Q: Here are two sequences, a target and a small two-helix protein designed to bind it. The target is an RteC domain-containing protein from Bacteroidales, possibly just one domain of it.
Target: MDIFYVYPYLLLLEQGDCDAKKLNEASNDFIRHICRLHEGHGDRLRVFFHLQYMKFRLTVLRERYHNNGQNHLPCYCHVVGAIMYVENTMERLGTPQEDTGGKTGCPPGEGPPVLWTADAINLVELLYACHELKLFNNGEISLKDLTAHVCQTFGVDVKNVSSYYARMRRRKGDDRTYFIDRLREALLRKMDTDDEKQYRRNK
Starting binder: MFDEIEEDFIQKIEEYLQEFQKIFIRKYKELSKNGDEPEVDKFLKKVMKKFDSFVDKFFGILKKFRKEEKEKKKK

Computed backbone of the complex, before any changes:
């Protein structure tokens, strides 16, 4: 394999004017190819250099989007997610295991990278609530490990989870669960809207 | 498409990766031939850390050049 191979996904991101369908298809092909390299019989050192080259190119794009004030565009989200995916794959490459005991297999998502674009404190609020209900691994994962995984998956930088929680505890009035309350209201509003649409159609 | 500064950085990165691959592939094959898998894993981790340092230095330089270029163009 040529370590300097440039995926169609990267070419689309370099152009910056991508149709969402084309981006999603190219992202899926990029993810599948990287997954096969990680699982493959290939030279691990060559795979590392290829992934390192991908990281270099994607980081140049990330810096360009930042310099141009374009870090709100969907292509920027794709670039950040692709960097995280490549970094995660390189990390697993350094500790190869043929034992299937921890067979998480290929990376999750079949679609485009998914990024958390809201404030980090809102994500922390959500994760604390999910952890109290033991929604992940039957509660057998620590909040620290859960937060690290979710932040890496969704492109969020949270350095100190407990400082965010302390800020939430200091909120006054009924604002301690502000974001969760907004989530509840938004979902109910969507259900009401969809019910109204179905009623009008059935008339 | 990359601008001129970005193109220069990409070309330099390719040159460095080619040279590092040549150097590291010899050591990698030597360790693999001895069948010492913990040493191979240890070597790969050292290579990964070296490149993290280079990446940080390169993008620090790129950011500095872009700031200087912007300040020149305000004439």
């Amino acid at each position: 394999m040529d370590i300097f191979y440039v995926y169609p996904y990267l070419l689309l991101l370099e152009q910056g004017d991508c149709d969402a369908k084309k981006l999603n298809e190219a992202s899926n092909d990029f993810i599948r190819h990287i997954c096969r390299l990680h699982e493959g019989h290939g030279d691990r050192l060559r795979v590392f250099f290829h992934l390192q080259y991908m990281k270099f190119r994607l980081t140049v794009l990330r810096e360009r989007y930042h310099n141009n004030g374009q870090n709100h565009l969907p292509c920027y989200c794709h670039v950040v997610g692709a960097i995280m995916y490549v970094e995660n794959t390189m990390e697993r490459l350094g500790t190869p295991q043929e034992d299937t005991g921890g067979k998480t297999g290929c990376p999750p998502g079949e679609g485009p990278p998914v990024l958390w674009t809201a404030d980090a404190i809102n994500l922390v609020e959500l994760l604390y609530a999910c952890h109290e209900l033991k929604l992940f691994n039957n509660g057998e994962i620590s909040l620290k490990d859960l937060t690290a995984h979710v932040c890496q998956t969704f492109g969020v930088d949270v350095k100190n989870v407990s400082s965010y929680y302390a800020r939430m505890r200091r909120r006054k009035g009924d604002d301690r669960t502000y974001f969760i309350d907004r989530l509840r209201e938004a979902l109910l509003r969507k259900m009401d809207t969809d019910d109204e649409k179905q009623y009008r159609r059935n008339k | 498409m990359f601008d001129e500064i970005e193109e220069d950085f990409i070309q330099k990165i390719e040159e460095y990766l080619q040279e590092f691959q040549k150097i590291f592939i010899r050591k990698y094959k030597e360790l693999s031939k001895n069948g010492d898998e913990p040493e191979v894993d240890k070597f790969l981790k050292k290579v990964m850390k070296k490149f993290d340092s280079f990446v940080d230095k390169f993008f620090g330089i790129l950011k500095k050049f872009r700031k200087e270029e912007k300040e020149k163009k305000k004439k």
What does the binding site look like?

A: It is mostly a helical surface of the target. Aromatic and greasy residues (F48, F49, Y53, F56, V60, with L45 nearby) run through it, and charged ones (R44, R46, K55, R57, E63, R64) surround them. Loop residues I3, F4, D43 and P96 add to the edges. The binder lays helix 1 and helix 2 against this surface, with its first residues reaching E14 and R64. Every structure and every binding outcome discussed here is a computer prediction, not a laboratory measurement.

Q: Let the starting binder be the parent. One candidate carries F2K/Q21E/Y28L. In the parent, F2, in the leading loop, touches target E14, V60 and L61; in helix 1, Q21 touches F49 and Y28 touches D43 and L45. Would this variant be predicted to hurt the binder's grip?

A: Yes, it would weaken predicted binding by a wide margin, so the parent stays. The model finds no placement it trusts, leaving no new contacts to read. F2K may contribute, since it puts a charge where an aromatic ring met greasy V60 and L61, but the three mutations came together.

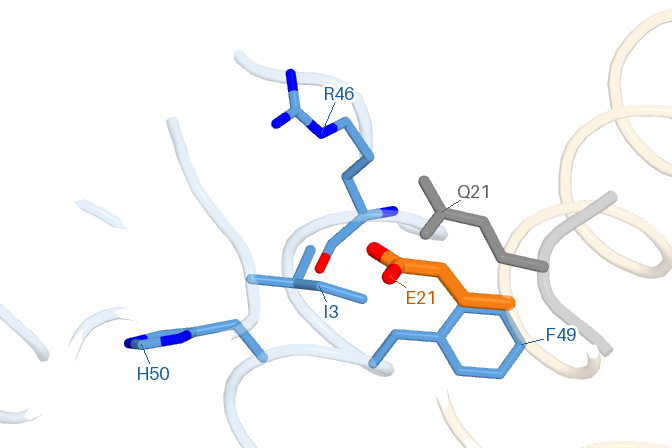
Binder mutation Q21E near target I3, R46 and F49, with the old side chain gray, the new one orange and the target blue. Here and below, any dashes link polar atoms that lie close in one sampled model; the description keeps to bonds found in a majority of the models.

Q: Next is F20K/F24L/Y28L/D41E. F20 and F24, both in helix 1, lie on F49, and Y28 sits by D43 and L45. In helix 2, D41 forms a salt bridge with R44 and touches P96. Is this candidate expected to increase affinity for the target?

A: No; a large decrease is expected, and the parent is kept. Again the binder has no dependable position. F20K is a plausible contributor, because it points a charged chain at the aromatic F49, though nothing here separates it from the other three.

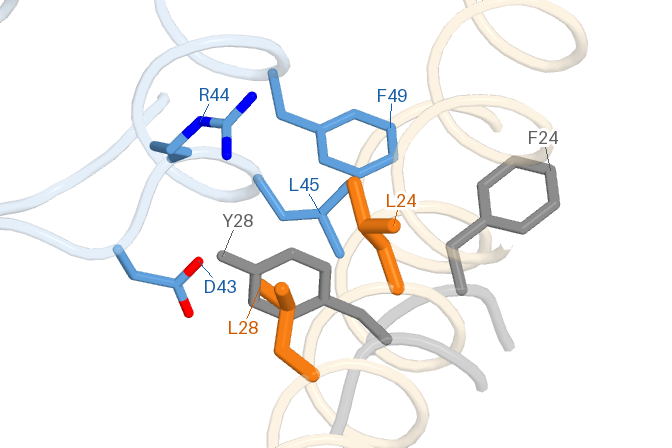
Binder mutations Y28L and F24L near target D43, L45 and F49.

Q: Now F2Y/L17F/D41N/K70A. F2 and D41 have the contacts already described. L17, in the middle of helix 1, nestles among F4, F49, Y53 and F56, while K70, late in helix 2, only grazes N67. If the binder carried these, would its predicted binding get stronger?

A: No, it would weaken greatly instead, and the parent is unchanged. The new contacts can't be read with any trust. One likely cost is D41N, which removes the negative charge that pairs with R44.

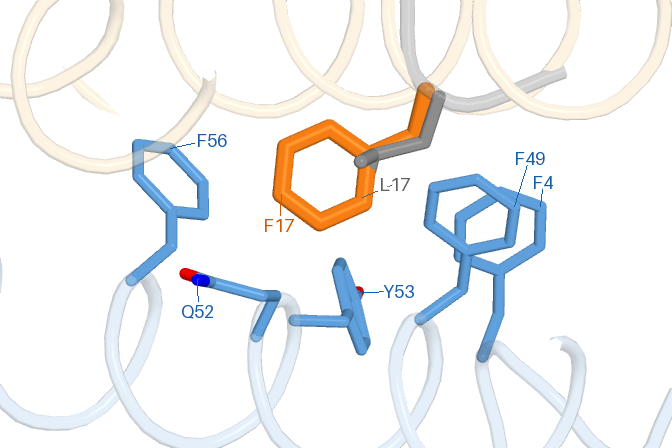
Binder mutation L17F near target F4, F49, Y53 and F56.

Q: Consider L17M/D41E/F51V. L17 sits in its pocket of F4, F49, Y53 and F56, D41 pairs with R44, and F51, in helix 2, covers F48, F49 and Q52. Would this variant be predicted to hurt the grip?

A: Yes, predicted binding falls far below the parent's, so the parent remains. All three mutations are fairly conservative, and D41E even keeps its charge. With no reliable pose, the contacts don't explain so large a drop.

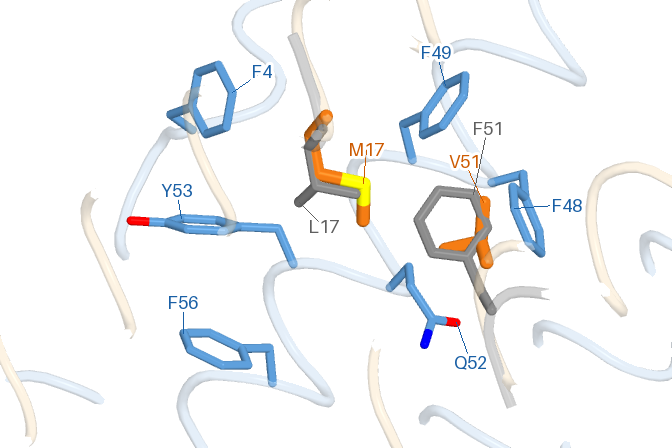
Binder mutations L17M and F51V near target F4, F48, F49 and Y53.

Q: Then F2K/I10L/Y28L/V47A. F2 rests on E14, V60 and L61, I10 in helix 1 on R57, Y28 on D43 and L45, and V47 in helix 2 on F48. Is an increase in affinity expected?

A: No; a large decrease is expected, and the parent carries on. The model can't place this binder convincingly either. Y28L may matter, as it gives up an aromatic ring and its hydroxyl beside D43 and L45, but the blame can't be assigned among four changes.

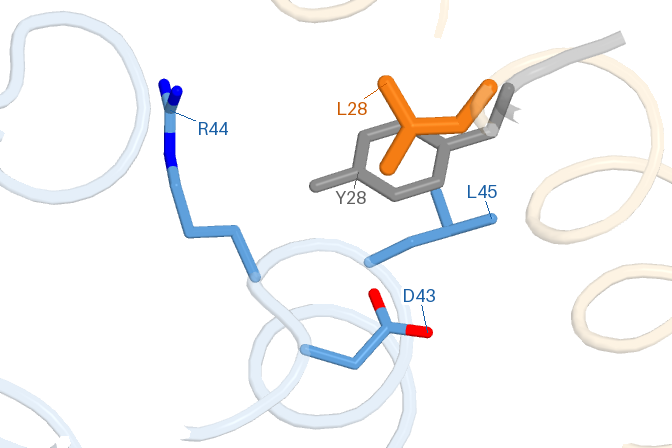
Binder mutation Y28L near target D43, R44 and L45.

Q: What about F2V/F20Y/L44F/F51W? F2 touches E14, V60 and L61, and F20 touches F49. L44, in helix 2, contacts R44 and L45, and F51 covers F48, F49 and Q52. Would predicted binding get stronger with these aboard?

A: No, it would become much weaker, and the parent holds its place. No trustworthy interface emerges. L44F and F51W both add bulk at a close-packed surface, so crowding is a reasonable suspicion, not a demonstrated cause.

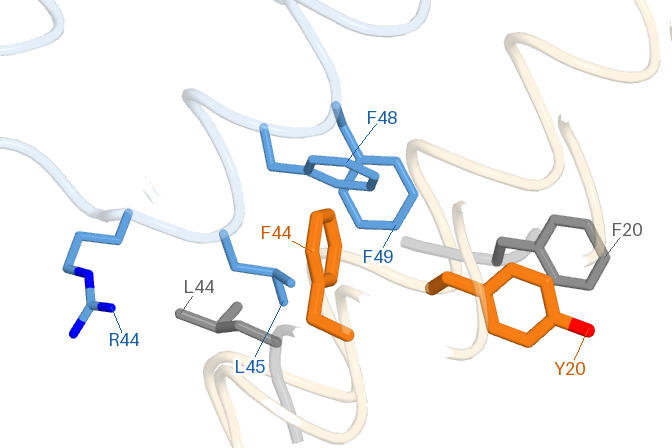
Binder mutations L44F and F20Y near target R44, L45, F48 and F49.

Q: Another candidate has F2K/L17M/D41E. The old residues are the loop phenylalanine on E14, V60 and L61, the leucine among F4, F49, Y53 and F56, and the aspartate paired with R44. Would this variant be predicted to hurt the binder's grip?

A: Yes, it would weaken predicted binding severely, so nothing is carried forward. The pose is again unreliable. F2K once more trades a greasy ring for a charge next to V60 and L61, which may be part of the problem; L17M and D41E can't be cleared or blamed.

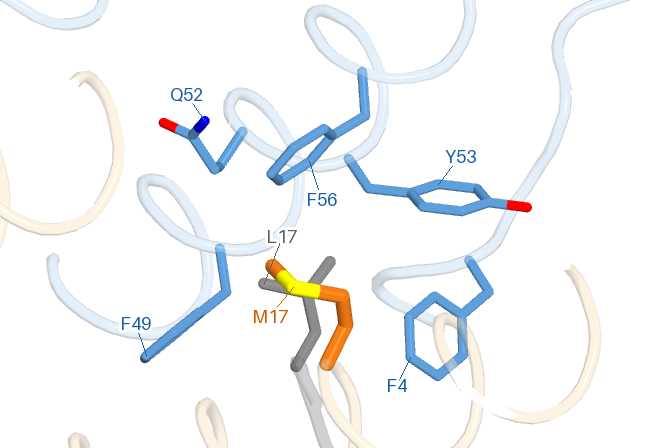
Binder mutation L17M near target F4, F49, Y53 and F56.

Q: Take I25L/L44N/D52S/K63S. I25 in helix 1 touches L45, and L44 touches R44 and L45. Farther along helix 2, D52 and K63 form salt bridges with K55 and E63. Is this expected to raise the affinity?

A: No; a large decrease is expected, and the parent stands. There is no dependable new interface to inspect. The two serines carry no charge, so the pairings with K55 and E63 are probably lost, though the other two mutations may share the damage.

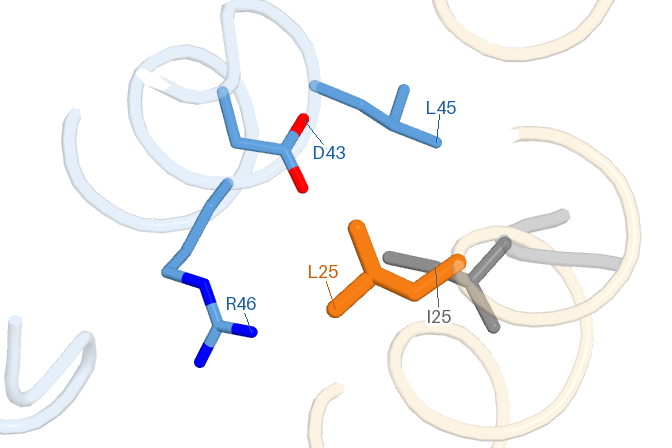
Binder mutation I25L near target D43, L45 and R46.

Q: Next, Y28F/V55P/F58V. Y28 touches D43 and L45. In helix 2, V55 packs against F56, and F58 just brushes it. If the binder carried these, would its predicted binding get stronger?

A: No, it would be far weaker, and the parent is retained. The model settles on no credible arrangement. V55P is the likeliest culprit, since proline tends to break or kink a helix when placed inside one, but it wasn't tested alone.

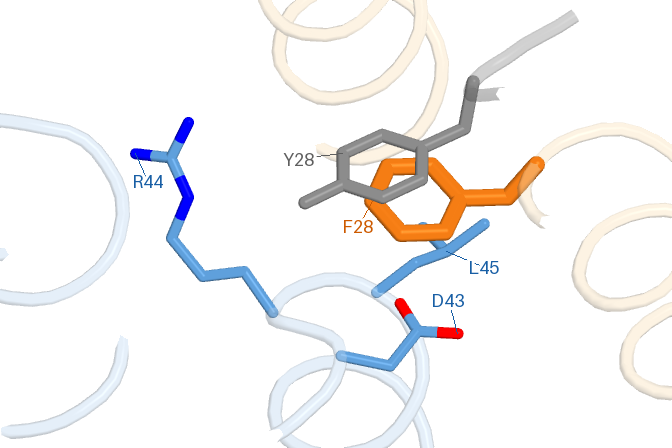
Binder mutation Y28F near target D43, R44 and L45.

Q: Now E6D/I10T/K45I. Early in helix 1, E6 touches V60 and forms a salt bridge with R64, while I10 lies on R57. K45 in helix 2 sits against G94. Would this variant be predicted to hurt the grip?

A: Yes, it would lower predicted binding sharply, so the parent continues. No reliable contacts replace the old ones. E6D keeps the charge on a shorter side chain, which may reach R64 less well; the part played by the other two is unknown.

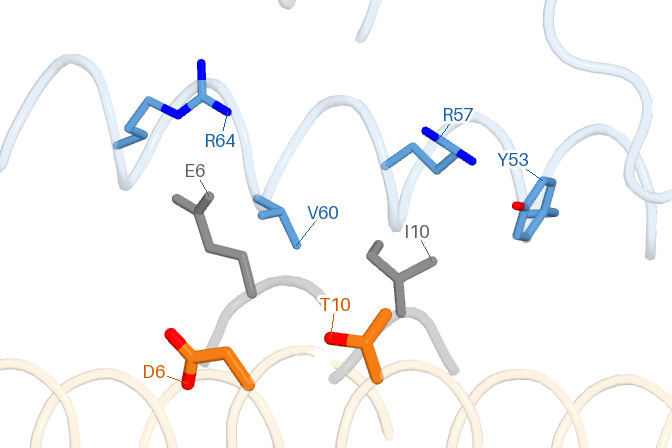
Binder mutations I10T and E6D near target R57, V60 and R64.

Q: Consider E6Y/E14W/F51N/F59S. E6 pairs with R64. E14, in helix 1, touches F4 and hydrogen-bonds to Y53. F51 covers F48, F49 and Q52, and F59, in helix 2, covers F56, T59 and V60. Is an increase in affinity expected?

A: No; a steep decrease is expected, and the parent is kept. The binder's placement can't be trusted. F51N and F59S put small polar groups where aromatic rings met a greasy surface, a probable loss of hydrophobic contact.

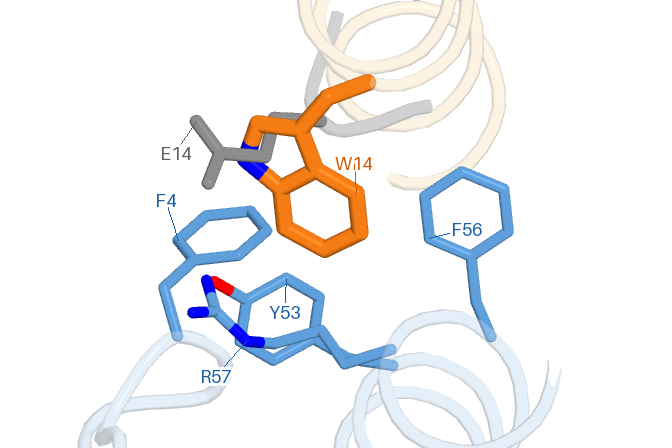
Binder mutation E14W near target F4, Y53, F56 and R57.

Q: Then I13E/L44S/F59S. I13 in helix 1 packs against F56, L44 touches R44 and L45, and F59 lies over F56, T59 and V60. Would predicted binding get stronger?

A: No, it would weaken by a large margin, leaving the parent in place. The model again offers no firm pose. I13E probably hurts by bringing a charge up to the aromatic F56, but the two serine mutations could contribute as well.

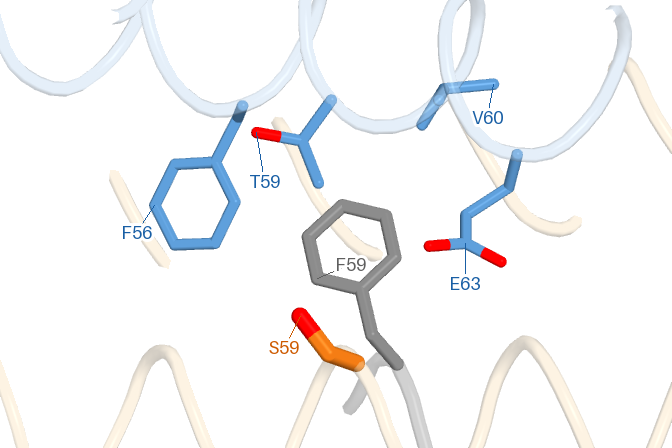
Binder mutation F59S near target F56, T59, V60 and E63.

Q: What of E14F/K45Y/F59I/K63Y? E14 touches F4 and hydrogen-bonds to Y53, K45 sits by G94, F59 covers F56, T59 and V60, and K63 pairs with E63. Would this variant be predicted to hurt the binder's grip?

A: Yes, predicted binding drops heavily, and the parent survives. No new contacts can be relied on. The candidate loses two charged side chains that had polar partners, E14 and K63, which may explain part of the fall.

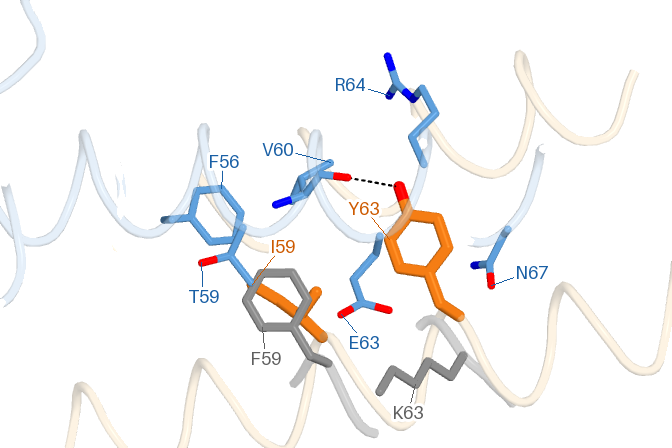
Binder mutations F59I and K63Y near target F56, V60, E63 and R64.

Q: Next comes F20M/I25M/F59L. F20 touches F49, I25 touches L45, and F59 covers F56, T59 and V60. Is this candidate expected to increase affinity?

A: Yes, a large increase is expected, and this candidate becomes the new parent. M20 keeps F49, M25 reaches D43 and R46 as well as L45, and L59 now touches E63 instead. Elsewhere F9 gains F56, Q21 gains I3 and V47 gains L45, while M1 and F2 lose contacts with R64, E14 and V60. Methionine's long, flexible chain may help at position 25, but the three mutations aren't separated.

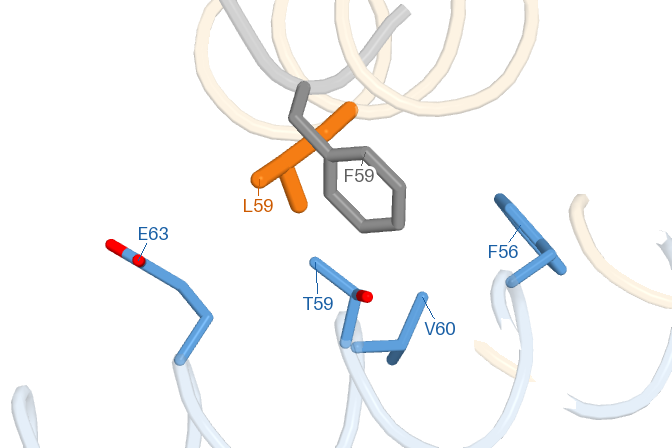
Binder mutation F59L near target F56, T59, V60 and E63.

Q: On that new parent, try Q21E/D41E/V47A/F51V. Q21 now touches I3 and F49, D41 pairs with R44 and touches P96, V47 packs on L45, F48 and F49, and F51 covers F48 and F49, its backbone hydrogen-bonding to Q52. Would predicted binding get stronger?

A: Yes, it would get plainly stronger, and all four mutations are carried forward. E21 adds a salt bridge with R46, a likely benefit of its new charge. E41 keeps R44 and P96, V51 still covers F48, F49 and Q52, and A47 scarcely meets L45. All four had appeared in earlier losing candidates, so company and background evidently matter.

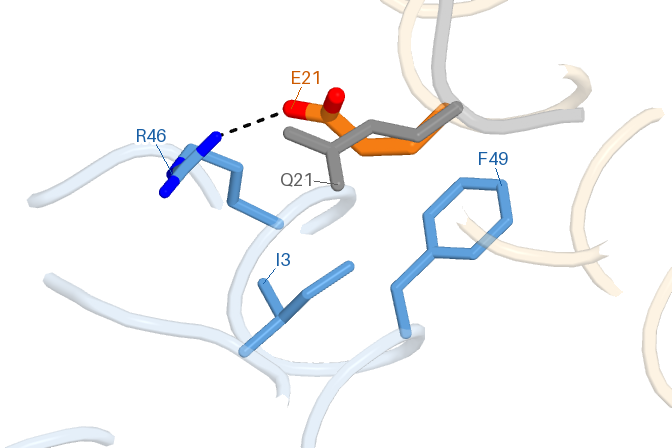
Binder mutation Q21E near target I3, R46 and F49.

Q: From this parent, take E14M/M48Y/D52H. E14 touches F4 and hydrogen-bonds to Y53, M48 in helix 2 packs on F48 and L93, and D52 hydrogen-bonds to Q52 and pairs with K55. Would this variant be predicted to hurt the grip?

A: Yes, it would weaken predicted binding greatly, so the parent stays. The binder is modelled in a different pose: M14 meets L45, F48 and L93, Y48 meets F4, Y53 and Q52, and H52 meets I3, F49 and R46. Losing the negative charge that paired with K55 may contribute.

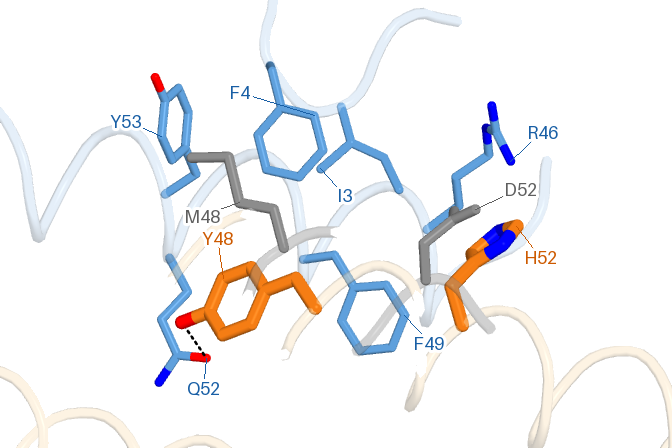
Binder mutations M48Y and D52H near target I3, F4, R46, F49, Q52 and Y53.

Q: And F2K/E21D/M25I/E41Y? F2 touches E14 and V60, E21 pairs with R46 and touches I3 and F49, M25 touches D43, L45 and R46, and E41 pairs with R44 and touches P96. Is an increase in affinity expected?

A: No; a large decrease is expected, and the parent is kept. The pose shifts again: K2 hovers near N67 and N68, D21 bonds to Y53, I25 touches F4, and Y41 meets D43 and L45. Both arginine salt bridges are gone, a probable cost.

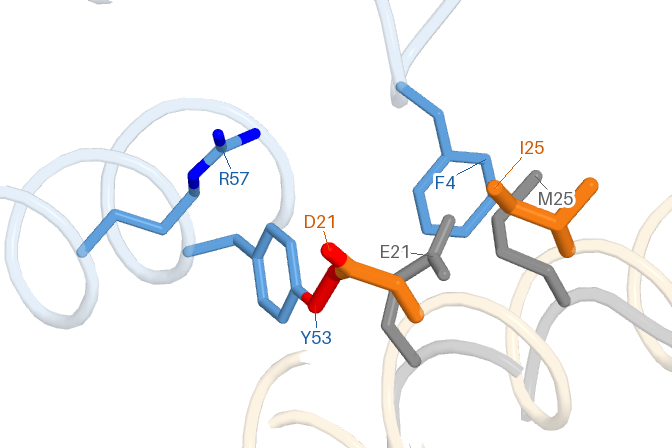
Binder mutations E21D and M25I near target F4, Y53 and R57.

Q: Which design is best overall, then?

A: The parent that came out of Q21E/D41E/V47A/F51V, which also carries F20M/I25M/F59L. It is predicted to bind far better than the starting binder.
Best design: MFDEIEEDFIQKIEEYLQEMEKIFMRKYKELSKNGDEPEVEKFLKKAMKKVDSFVDKFLGILKKFRKEEKEKKKK

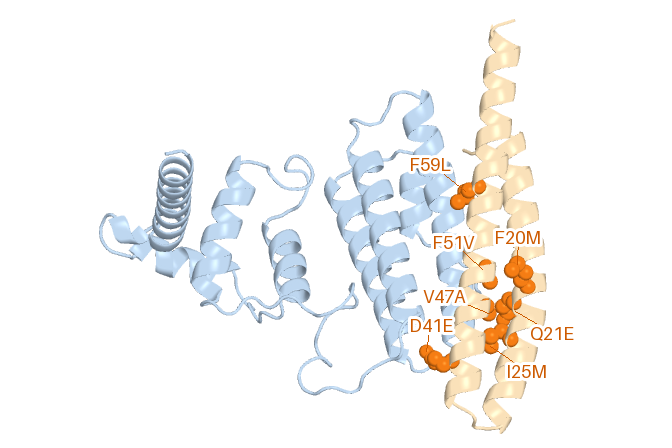
The whole final complex, with the target pale blue, the binder pale orange and the side chains that differ from the start as orange spheres.

Q: What does this target want from a binder?

A: The predictions favor a greasy core flanked by matched charges. In helix 1, I13 and L17 face F49, Y53 and F56, with M20 and F24 on F49; in helix 2, L44, M48 and V51 cover L45, F48 and F49. Flexible or modest side chains suit several of these places: methionine at 20 and 25, valine at 51, leucine at 59. Alanine at 47 is tolerated in the best design.

Around that core, negative side chains serve the target's basic residues: E6 for R64, E21 for R46, E41 for R44, D52 for K55. E14 keeps its hydrogen bond to Y53. At the edges, F2 and Y28 are best left alone, since every candidate that changed either one fared much worse.

What to avoid is charge facing the aromatic patch, loss of the acidic partners, and proline inside helix 2. These lessons remain tentative, because mutations always came in groups and none was isolated.